User: The target is a cyclophilin-like domain-containing protein: MSLALIINGTTLHVTLANNSSAEELKKKLSSGNVTINMKDYSNFEKVGDLGFSLPTNDEDIHTDFGDLILYEGHYFVIYYDKNHWNFTKIGKIQNISQNELKKLLGSGNVTVTLKLGSN

The starting nanobody is: QVQLQESGGGLVQAGGSLRLSCTTSGFTFERFSGSWFRQAPGEEREFVGRIMSAFGDTRYADSVKGRFTISRDNAKNTFYLQMNSLKTEDTAVYYCAAGERVGRVDYWGQGTQVTVSS

A model of the two together, with the target as the first chain:
């Protein structure tokens, strides 16, 4: 099962990580879509509160554009550039370039929707 | 230029309270995470707590939970560390810090001494 990430009417496909964090996210999305108001942290990432907590599987991770990260169990992070920290990987956006992702996310706050993808 | 300046350090009796301030300039305050660290003589610098300025959410080291509180004043580009029920083991140089990326520290203050006497 895949995840869909909707930004400004554009649907992006996400390959989910194989861990309990991603599995619990799928269970939450079975009950309805999740809309997240995200804020820009400089030119690296968008950060928003999921509104619920997930189990963490933190590892030493070097992120790149398209990586979806769980930070501190309840922050959802979309990377459009690099970071390095102890993070839980949720998944990765497929079939998009860094420039396309940055353009879609924009320079400020952005509202995104998570939903289950079709098989 | 990004600048951080601590103030409010000093000598305080055990059981007492002290409030530290970190005044920031040179960045958009909403886009930064603010944090406090401390370093006692001969020890590694240790995490005390952080505030995600955009969200107001806080997190603390276990050793200070329930005693220390971080807050912010967006109008003054300042965040604070309120220290209550101080113990002699809280004696350290306290540093404020800020980061543009979640988890990371990009900027450090100069430090302010806090001394807790018995």
């Amino acid at each position: 099962m895949s995840l869909a990430l909707i930004i400004n009417g554009t649907t992006l496909h996400v390959t989910l990580a194989n861990n309990s964090s991603a599995e619990e996210l799928k269970k939450k999305l079975s009950s309805g879509n999740v809309t997240i108001n995200m804020k820009d942290y400089s030119n690296f990432e968008k950060v928003g509160d999921l509104g619920f907590s997930l189990p963490t599987n933190d590892e030493d991770i070097h992120t790149d554009f398209g990586d979806l990260i769980l930070y501190e169990g309840h922050y959802f992070v979309i990377y459009y550039d690099k970071n390095h920290w102890n993070f839980t990987k949720i998944g990765k956006i497929q079939n998009i370039s860094q420039n396309e992702l940055k353009k879609l996310l924009g320079s400020g706050n952005v509202t995104v929707t998570l939903k289950l993808g079709s098989n | 230029q990004v600048q951080l300046q601590e103030s409010g350090g000093g000598l305080v009796q055990a059981g007492g309270s002290l409030r530290l301030s970190c005044t920031t300039s040179g960045f958009t305050f909403e886009r930064f995470s603010g944090s406090w660290f401390r370093q006692a003589p001969g020890e590694e610098r240790e995490f005390v707590g952080r505030i995600m300025s955009a969200f107001g959410d806080t997190r603390y080291a276990d050793s200070v939970k329930g005693r220390f509180t971080i807050s912010r004043d967006n109008a003054k580009n300042t965040f604070y560390l309120q220290m209550n029920s101080l113990k002699t083991e809280d004696t350290a140089v306290y540093y404020c810090a800020a980061g543009e990326r979640v988890g990371r520290v990009d900027y450090w203050g100069q430090g302010t001494q806090v001394t807790v006497s018995s």

Advisor: All structures and binding effects discussed here are computed, not measured.

User: Numbering sequentially along each chain, what does R50M do in the binder's CDR2?

Advisor: R50 forms a salt bridge with target E72. The variant scores below the starting design and has no reliable pose. Methionine is uncharged, so losing the bridge is the likely cost.

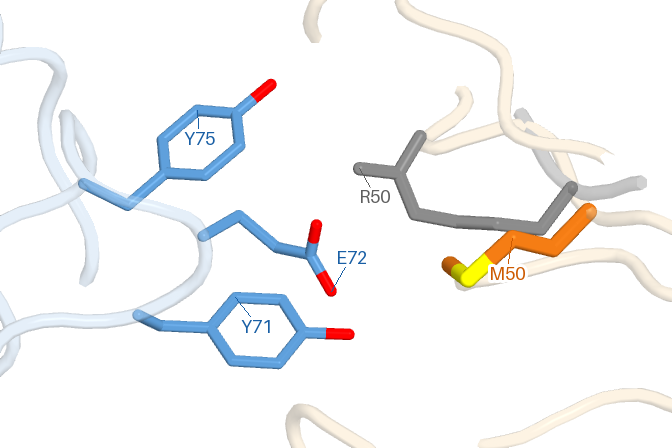
R50M is shown with the old side chain in gray, the new one in orange, and target Y71, E72 and Y75 in blue. These views use one predicted model apiece and draw its polar contacts as dashes; some don't hold up in repeat predictions, and the text doesn't count them.

User: What about V102L in CDR3?

Advisor: V102 rests against target Y41, Y71 and F87, with backbone hydrogen bonds to E45 and N83. Computed binding goes up, making this the running best. Leucine keeps those contacts and also packs against target E45, V47 and V77, probably filling a largely hydrophobic pocket more completely. Elsewhere, binder R31 gains packing against target D40, while binder M52 loses contact with target Y41.

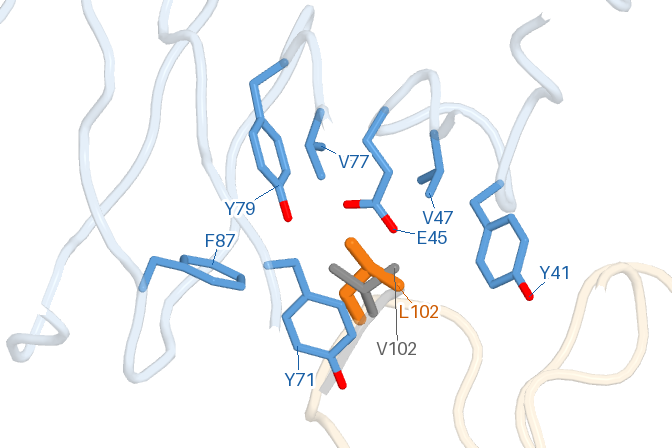
V102L is shown among target residues including Y41, V47, Y71, V77 and F87.

User: And G103I, next door?

Advisor: G103 only grazes target Y71 and W85. The change is predicted to be strongly deleterious, and no dependable pose emerges. There may be no room for a branched side chain, or the loop may need glycine's flexibility.

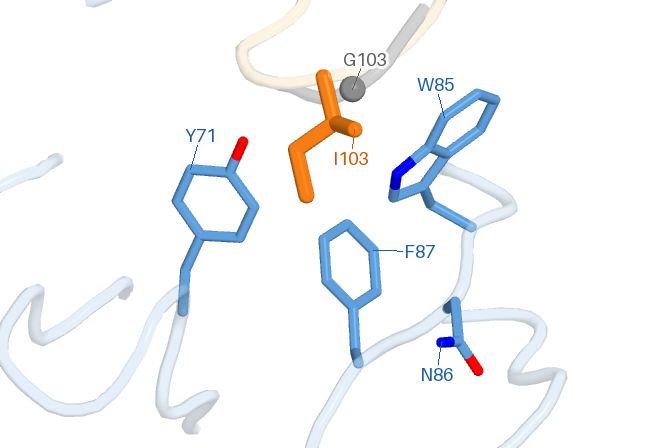
G103I is shown beside target Y71, W85, N86 and F87.

User: How does R101L fare in the same loop?

Advisor: R101 lies against target F44 and N83. The variant scores far below the running best and cannot be placed with confidence. Leucine may lack the reach or charge that suits this patch beside the acidic target E45.

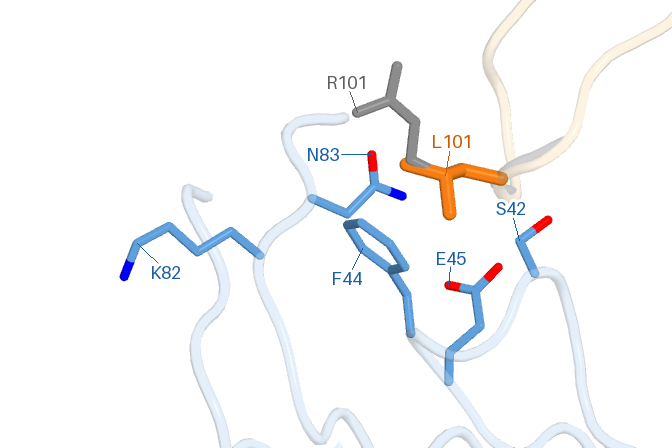
R101L is shown near target F44, E45 and N83.

User: What happens with R31N+F55I+G103M?

Advisor: In CDR1, R31 forms a salt bridge with target D40. In CDR2, F55 covers target K39, V47 and Y75, while binder G103 sits by target Y71 and W85. Computed binding goes down sharply, leaving no trustworthy pose. A lost charge, a lost ring or crowding at 103 could each contribute.

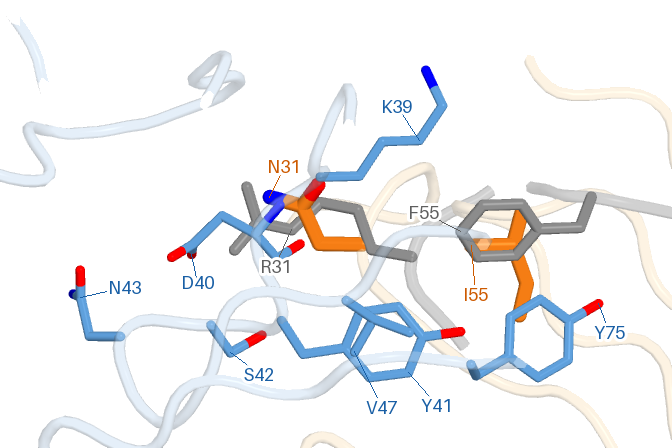
F55I and R31N are shown with target residues including K39, D40, V47 and Y75.

User: What does F32Y do in CDR1?

Advisor: F32 lightly brushes target Y41 and S42. The variant is predicted to bind better and is carried forward. Tyrosine itself only skims target Y41, but binder R31 now packs against target S42 and hydrogen bonds to its backbone, and binder M52 regains target Y41. The benefit may therefore be indirect, through loop positioning.

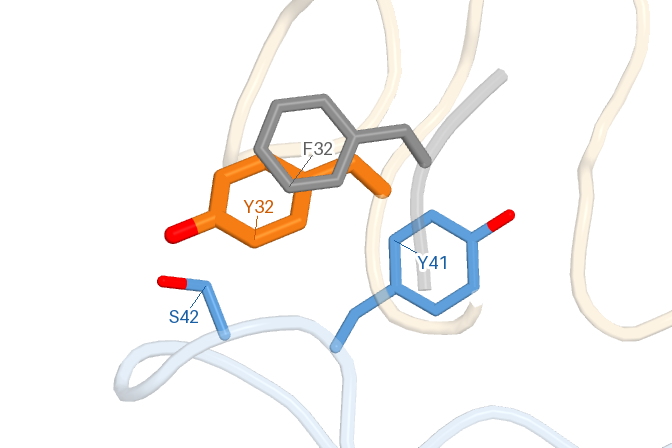
F32Y is shown beside target Y41 and S42.

User: How about S33T+M52L+R104P, one change in each CDR?

Advisor: S33 hydrogen bonds to target Y41, M52 contacts target Y41, Y71 and Y75, and R104 leans on target W85. This variant scores above the running best and replaces it. T33 keeps the hydrogen bond and adds a backbone one to target Y41, L52 retains only target Y75, and P104 still meets target W85. Threonine and proline may steady their loops, though no single change can be credited.

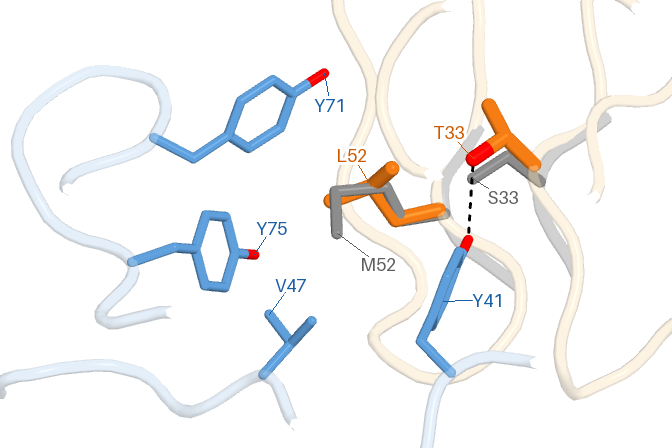
M52L and S33T are shown with target Y41, V47, Y71 and Y75.

User: What comes of R31E+R101G+V105P?

Advisor: R31 engages target D40 and S42, R101 meets target F44 and N83, and V105 in CDR3 has no consistent contact. Computed binding goes down. E31 and G101 hardly reach the target, while P105 settles against target W85. New hydrogen bonds form to target Y41 and S42, but binder L102 loses its bond to target N83. The gains apparently fail to offset the losses.

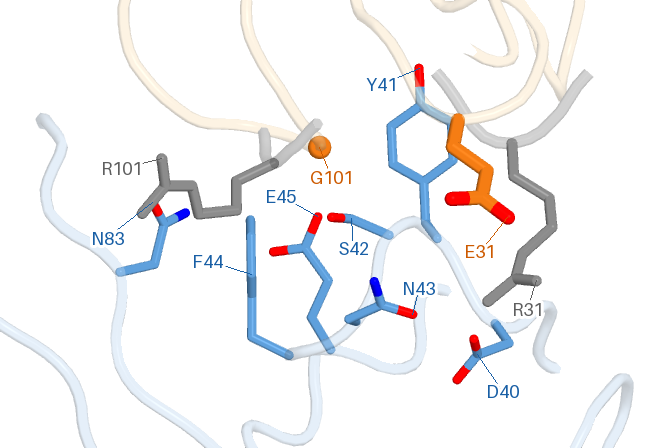
R31E and R101G are shown near target D40, S42, F44 and N83.

User: And R59H in CDR2?

Advisor: R59 lies against target E72 and forms a salt bridge with it. The variant is predicted to bind worse. Histidine scarcely reaches that glutamate, and being shorter and mostly uncharged, it probably cannot replace the ion pair.

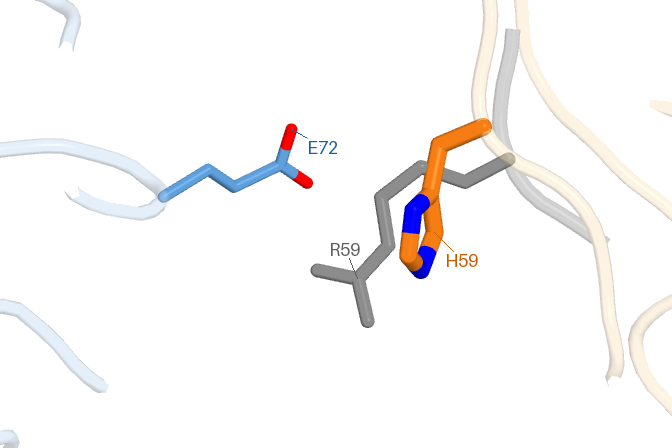
R59H is shown with target E72.

User: What about R31E+E100P+R101G?

Advisor: Alongside the arginines' contacts with target D40, S42, F44 and N83, E100 in CDR3 has a backbone hydrogen bond to target S42. The combination scores below the running best. All three new residues make only faint contact, which likely outweighs small gains at target Y41 and E45.

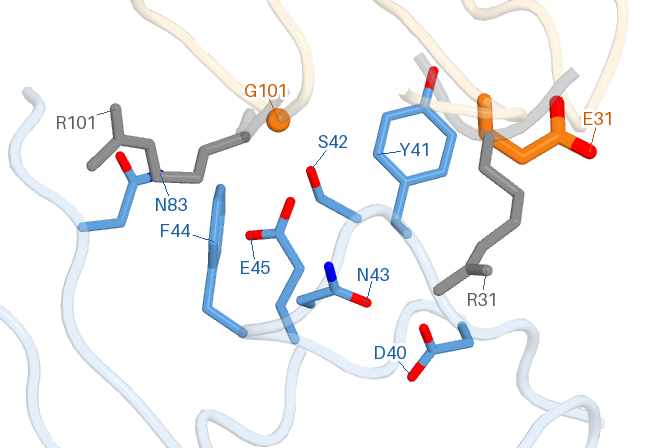
R31E and R101G are shown with target residues including D40, S42, F44 and E45.

User: How does R31E+A54G+R101G compare?

Advisor: The same arginines change, together with A54 in CDR2, which touches target K39. This variant is predicted to bind far worse than the running best. E31 packs against target Y41 and G54 makes a backbone hydrogen bond to it, but the bridge to target D40 is gone and G101 offers little contact. Those losses, perhaps with looser loops, may explain the drop.

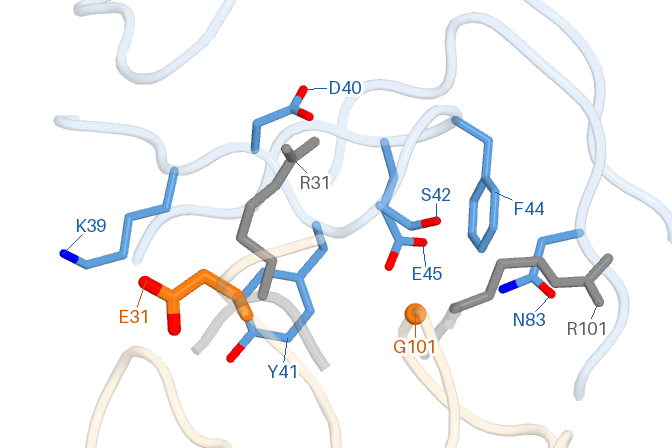
R31E and R101G are shown near target K39, D40, Y41 and F44.

User: What does E100L do alone?

Advisor: E100 meets target S42 through a backbone hydrogen bond. The change is predicted to be neutral and is not kept. Leucine preserves that bond, suggesting the side chain matters little. Binder R31 also trades its bridge to target D40 for packing against K39 and Y41, so that bridge seems replaceable.

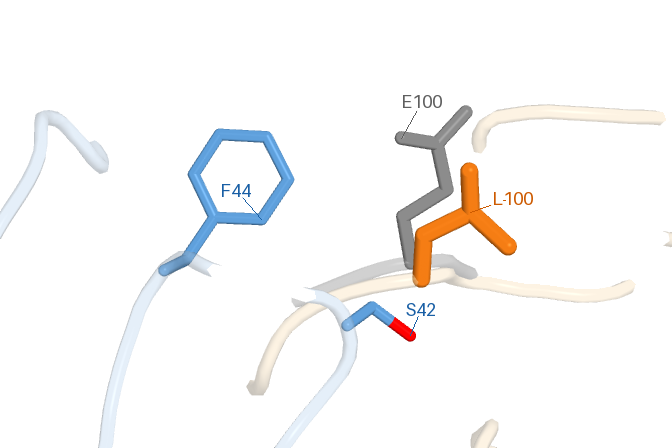
E100L is shown beside target S42 and F44.

User: And R101T?

Advisor: R101 rests on target F44 and N83. Computed binding goes down steeply. Threonine nevertheless touches both and adds hydrogen bonds to target E45 and N83, so the contacts do not explain the result. Taken with the leucine and glycine variants, it suggests that arginine's length or charge matters.

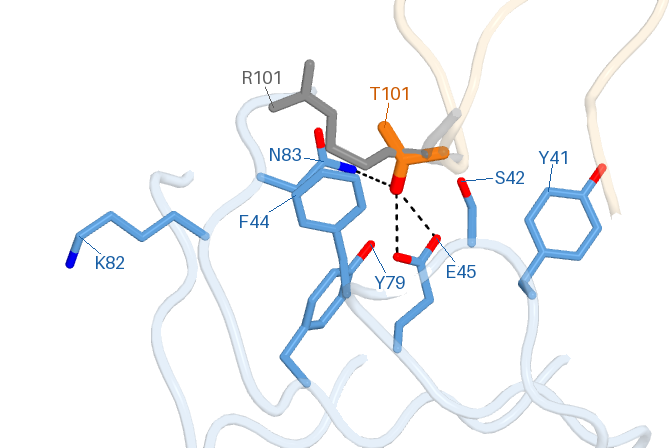
R101T is shown among target residues including F44, E45 and N83.

User: What happens with R31E+T33P+F55L?

Advisor: R31 holds target D40 and S42, T33 hydrogen bonds to target Y41, and F55 spans target K39, V47 and Y75. The variant scores far below the running best. E31 only brushes target Y41, P33 packs there without hydrogen bonds, and L55 misses target V47. Any of these losses could be responsible.

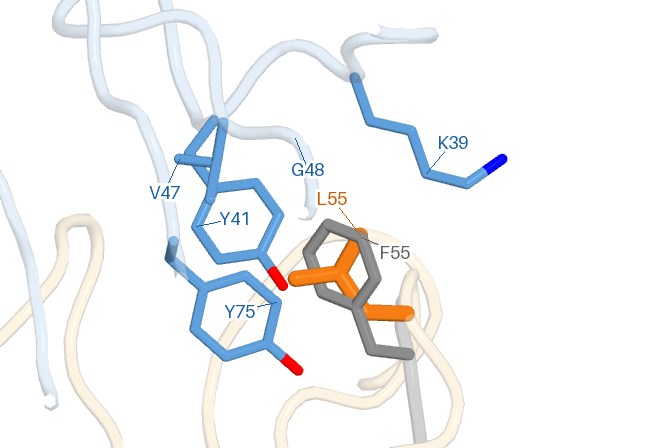
F55L is shown with target K39, Y41, V47, G48 and Y75.

User: How about R31W alone?

Advisor: R31 pairs with target D40 and hydrogen bonds to the backbone of target S42. The change is predicted to be highly deleterious. Tryptophan lies against target K39 and Y41 instead, and its bulk seems a poor substitute for arginine's polar contacts.

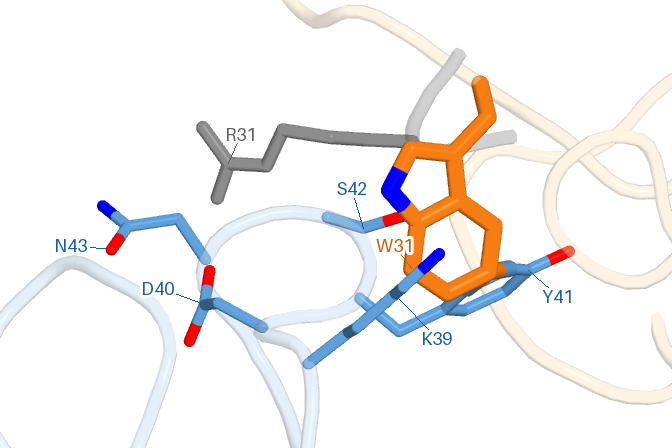
R31W is shown near target K39, D40, Y41 and S42.

User: What does Y32V do?

Advisor: In the running best, Y32 has a backbone hydrogen bond to target Y41. The variant scores about the same, so tyrosine stays. Valine keeps the bond, suggesting that a ring is unnecessary here.

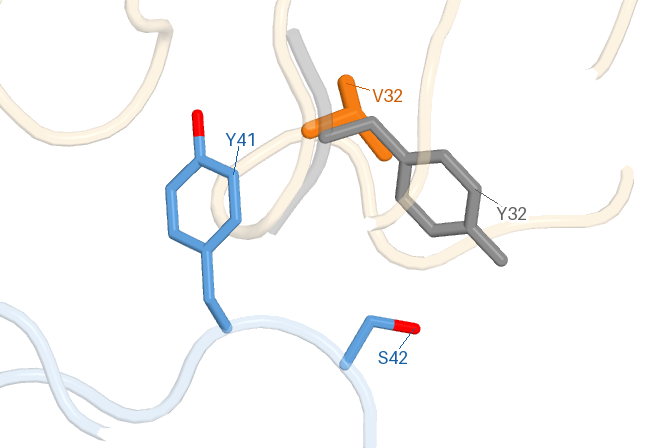
Y32V is shown beside target Y41 and S42.

User: And R31H+Y32F+E100P?

Advisor: R31 contacts target D40 and S42, while binder Y32 and E100 have backbone hydrogen bonds to target Y41 and S42, respectively. The variant is predicted to bind much worse, and its pose is uncertain. Removing the arginine, undoing F32Y and constraining CDR3 with proline may all play a part.

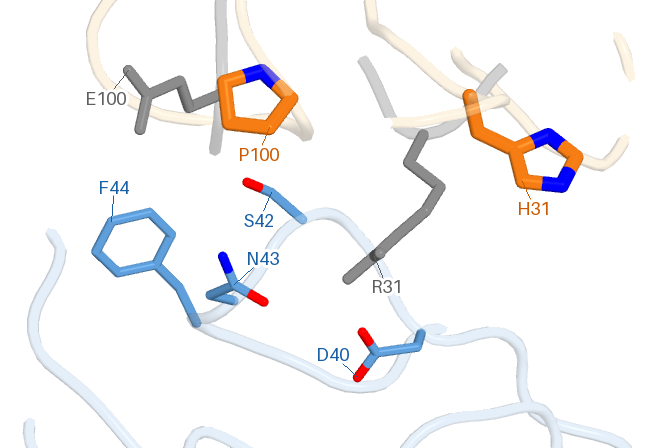
R31H and E100P are shown with target D40, S42, N43 and F44, with the variant laid onto the earlier design's pose.

User: Which design is best overall?

Advisor: The one carrying F32Y+S33T+M52L+V102L+R104P scores far above the start and has a confidently modelled interface. Its sequence is: QVQLQESGGGLVQAGGSLRLSCTTSGFTFERYTGSWFRQAPGEEREFVGRILSAFGDTRYADSVKGRFTISRDNAKNTFYLQMNSLKTEDTAVYYCAAGERLGPVDYWGQGTQVTVSS

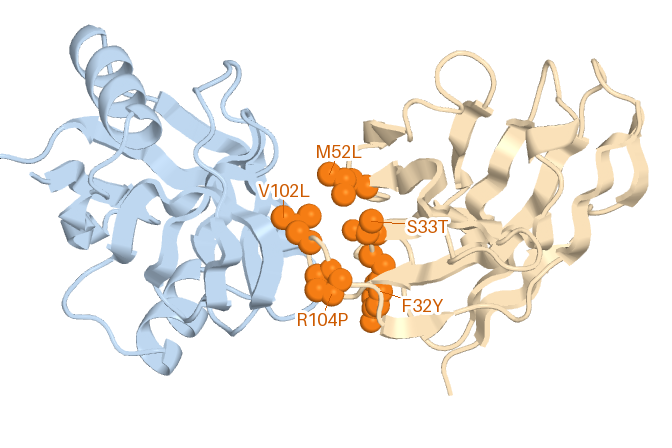
The final complex is shown with the target in pale blue, the binder in pale orange, and side chains that differ from the start as orange spheres.

User: What does this target want from a binder?

Advisor: The predictions favor leucine at binder position 102, in the pocket lined by target Y41, V47, Y71, V77 and F87. Around it they favor arginines: R31 by target D40 and S42, R101 against target F44 and N83, and R50 and R59 paired with target E72.

Binder T33, L52 and P104 are favored as a set, meeting target Y41, Y75 and W85, respectively. The ring of binder F55 covers target K39, V47 and Y75, though it is never changed alone. Binder positions 32 and 100 make backbone hydrogen bonds and tolerate valine and leucine, respectively.

The predictions argue against putting bulk at binder G103 or replacing any of those four arginines, even when the replacement makes new contacts.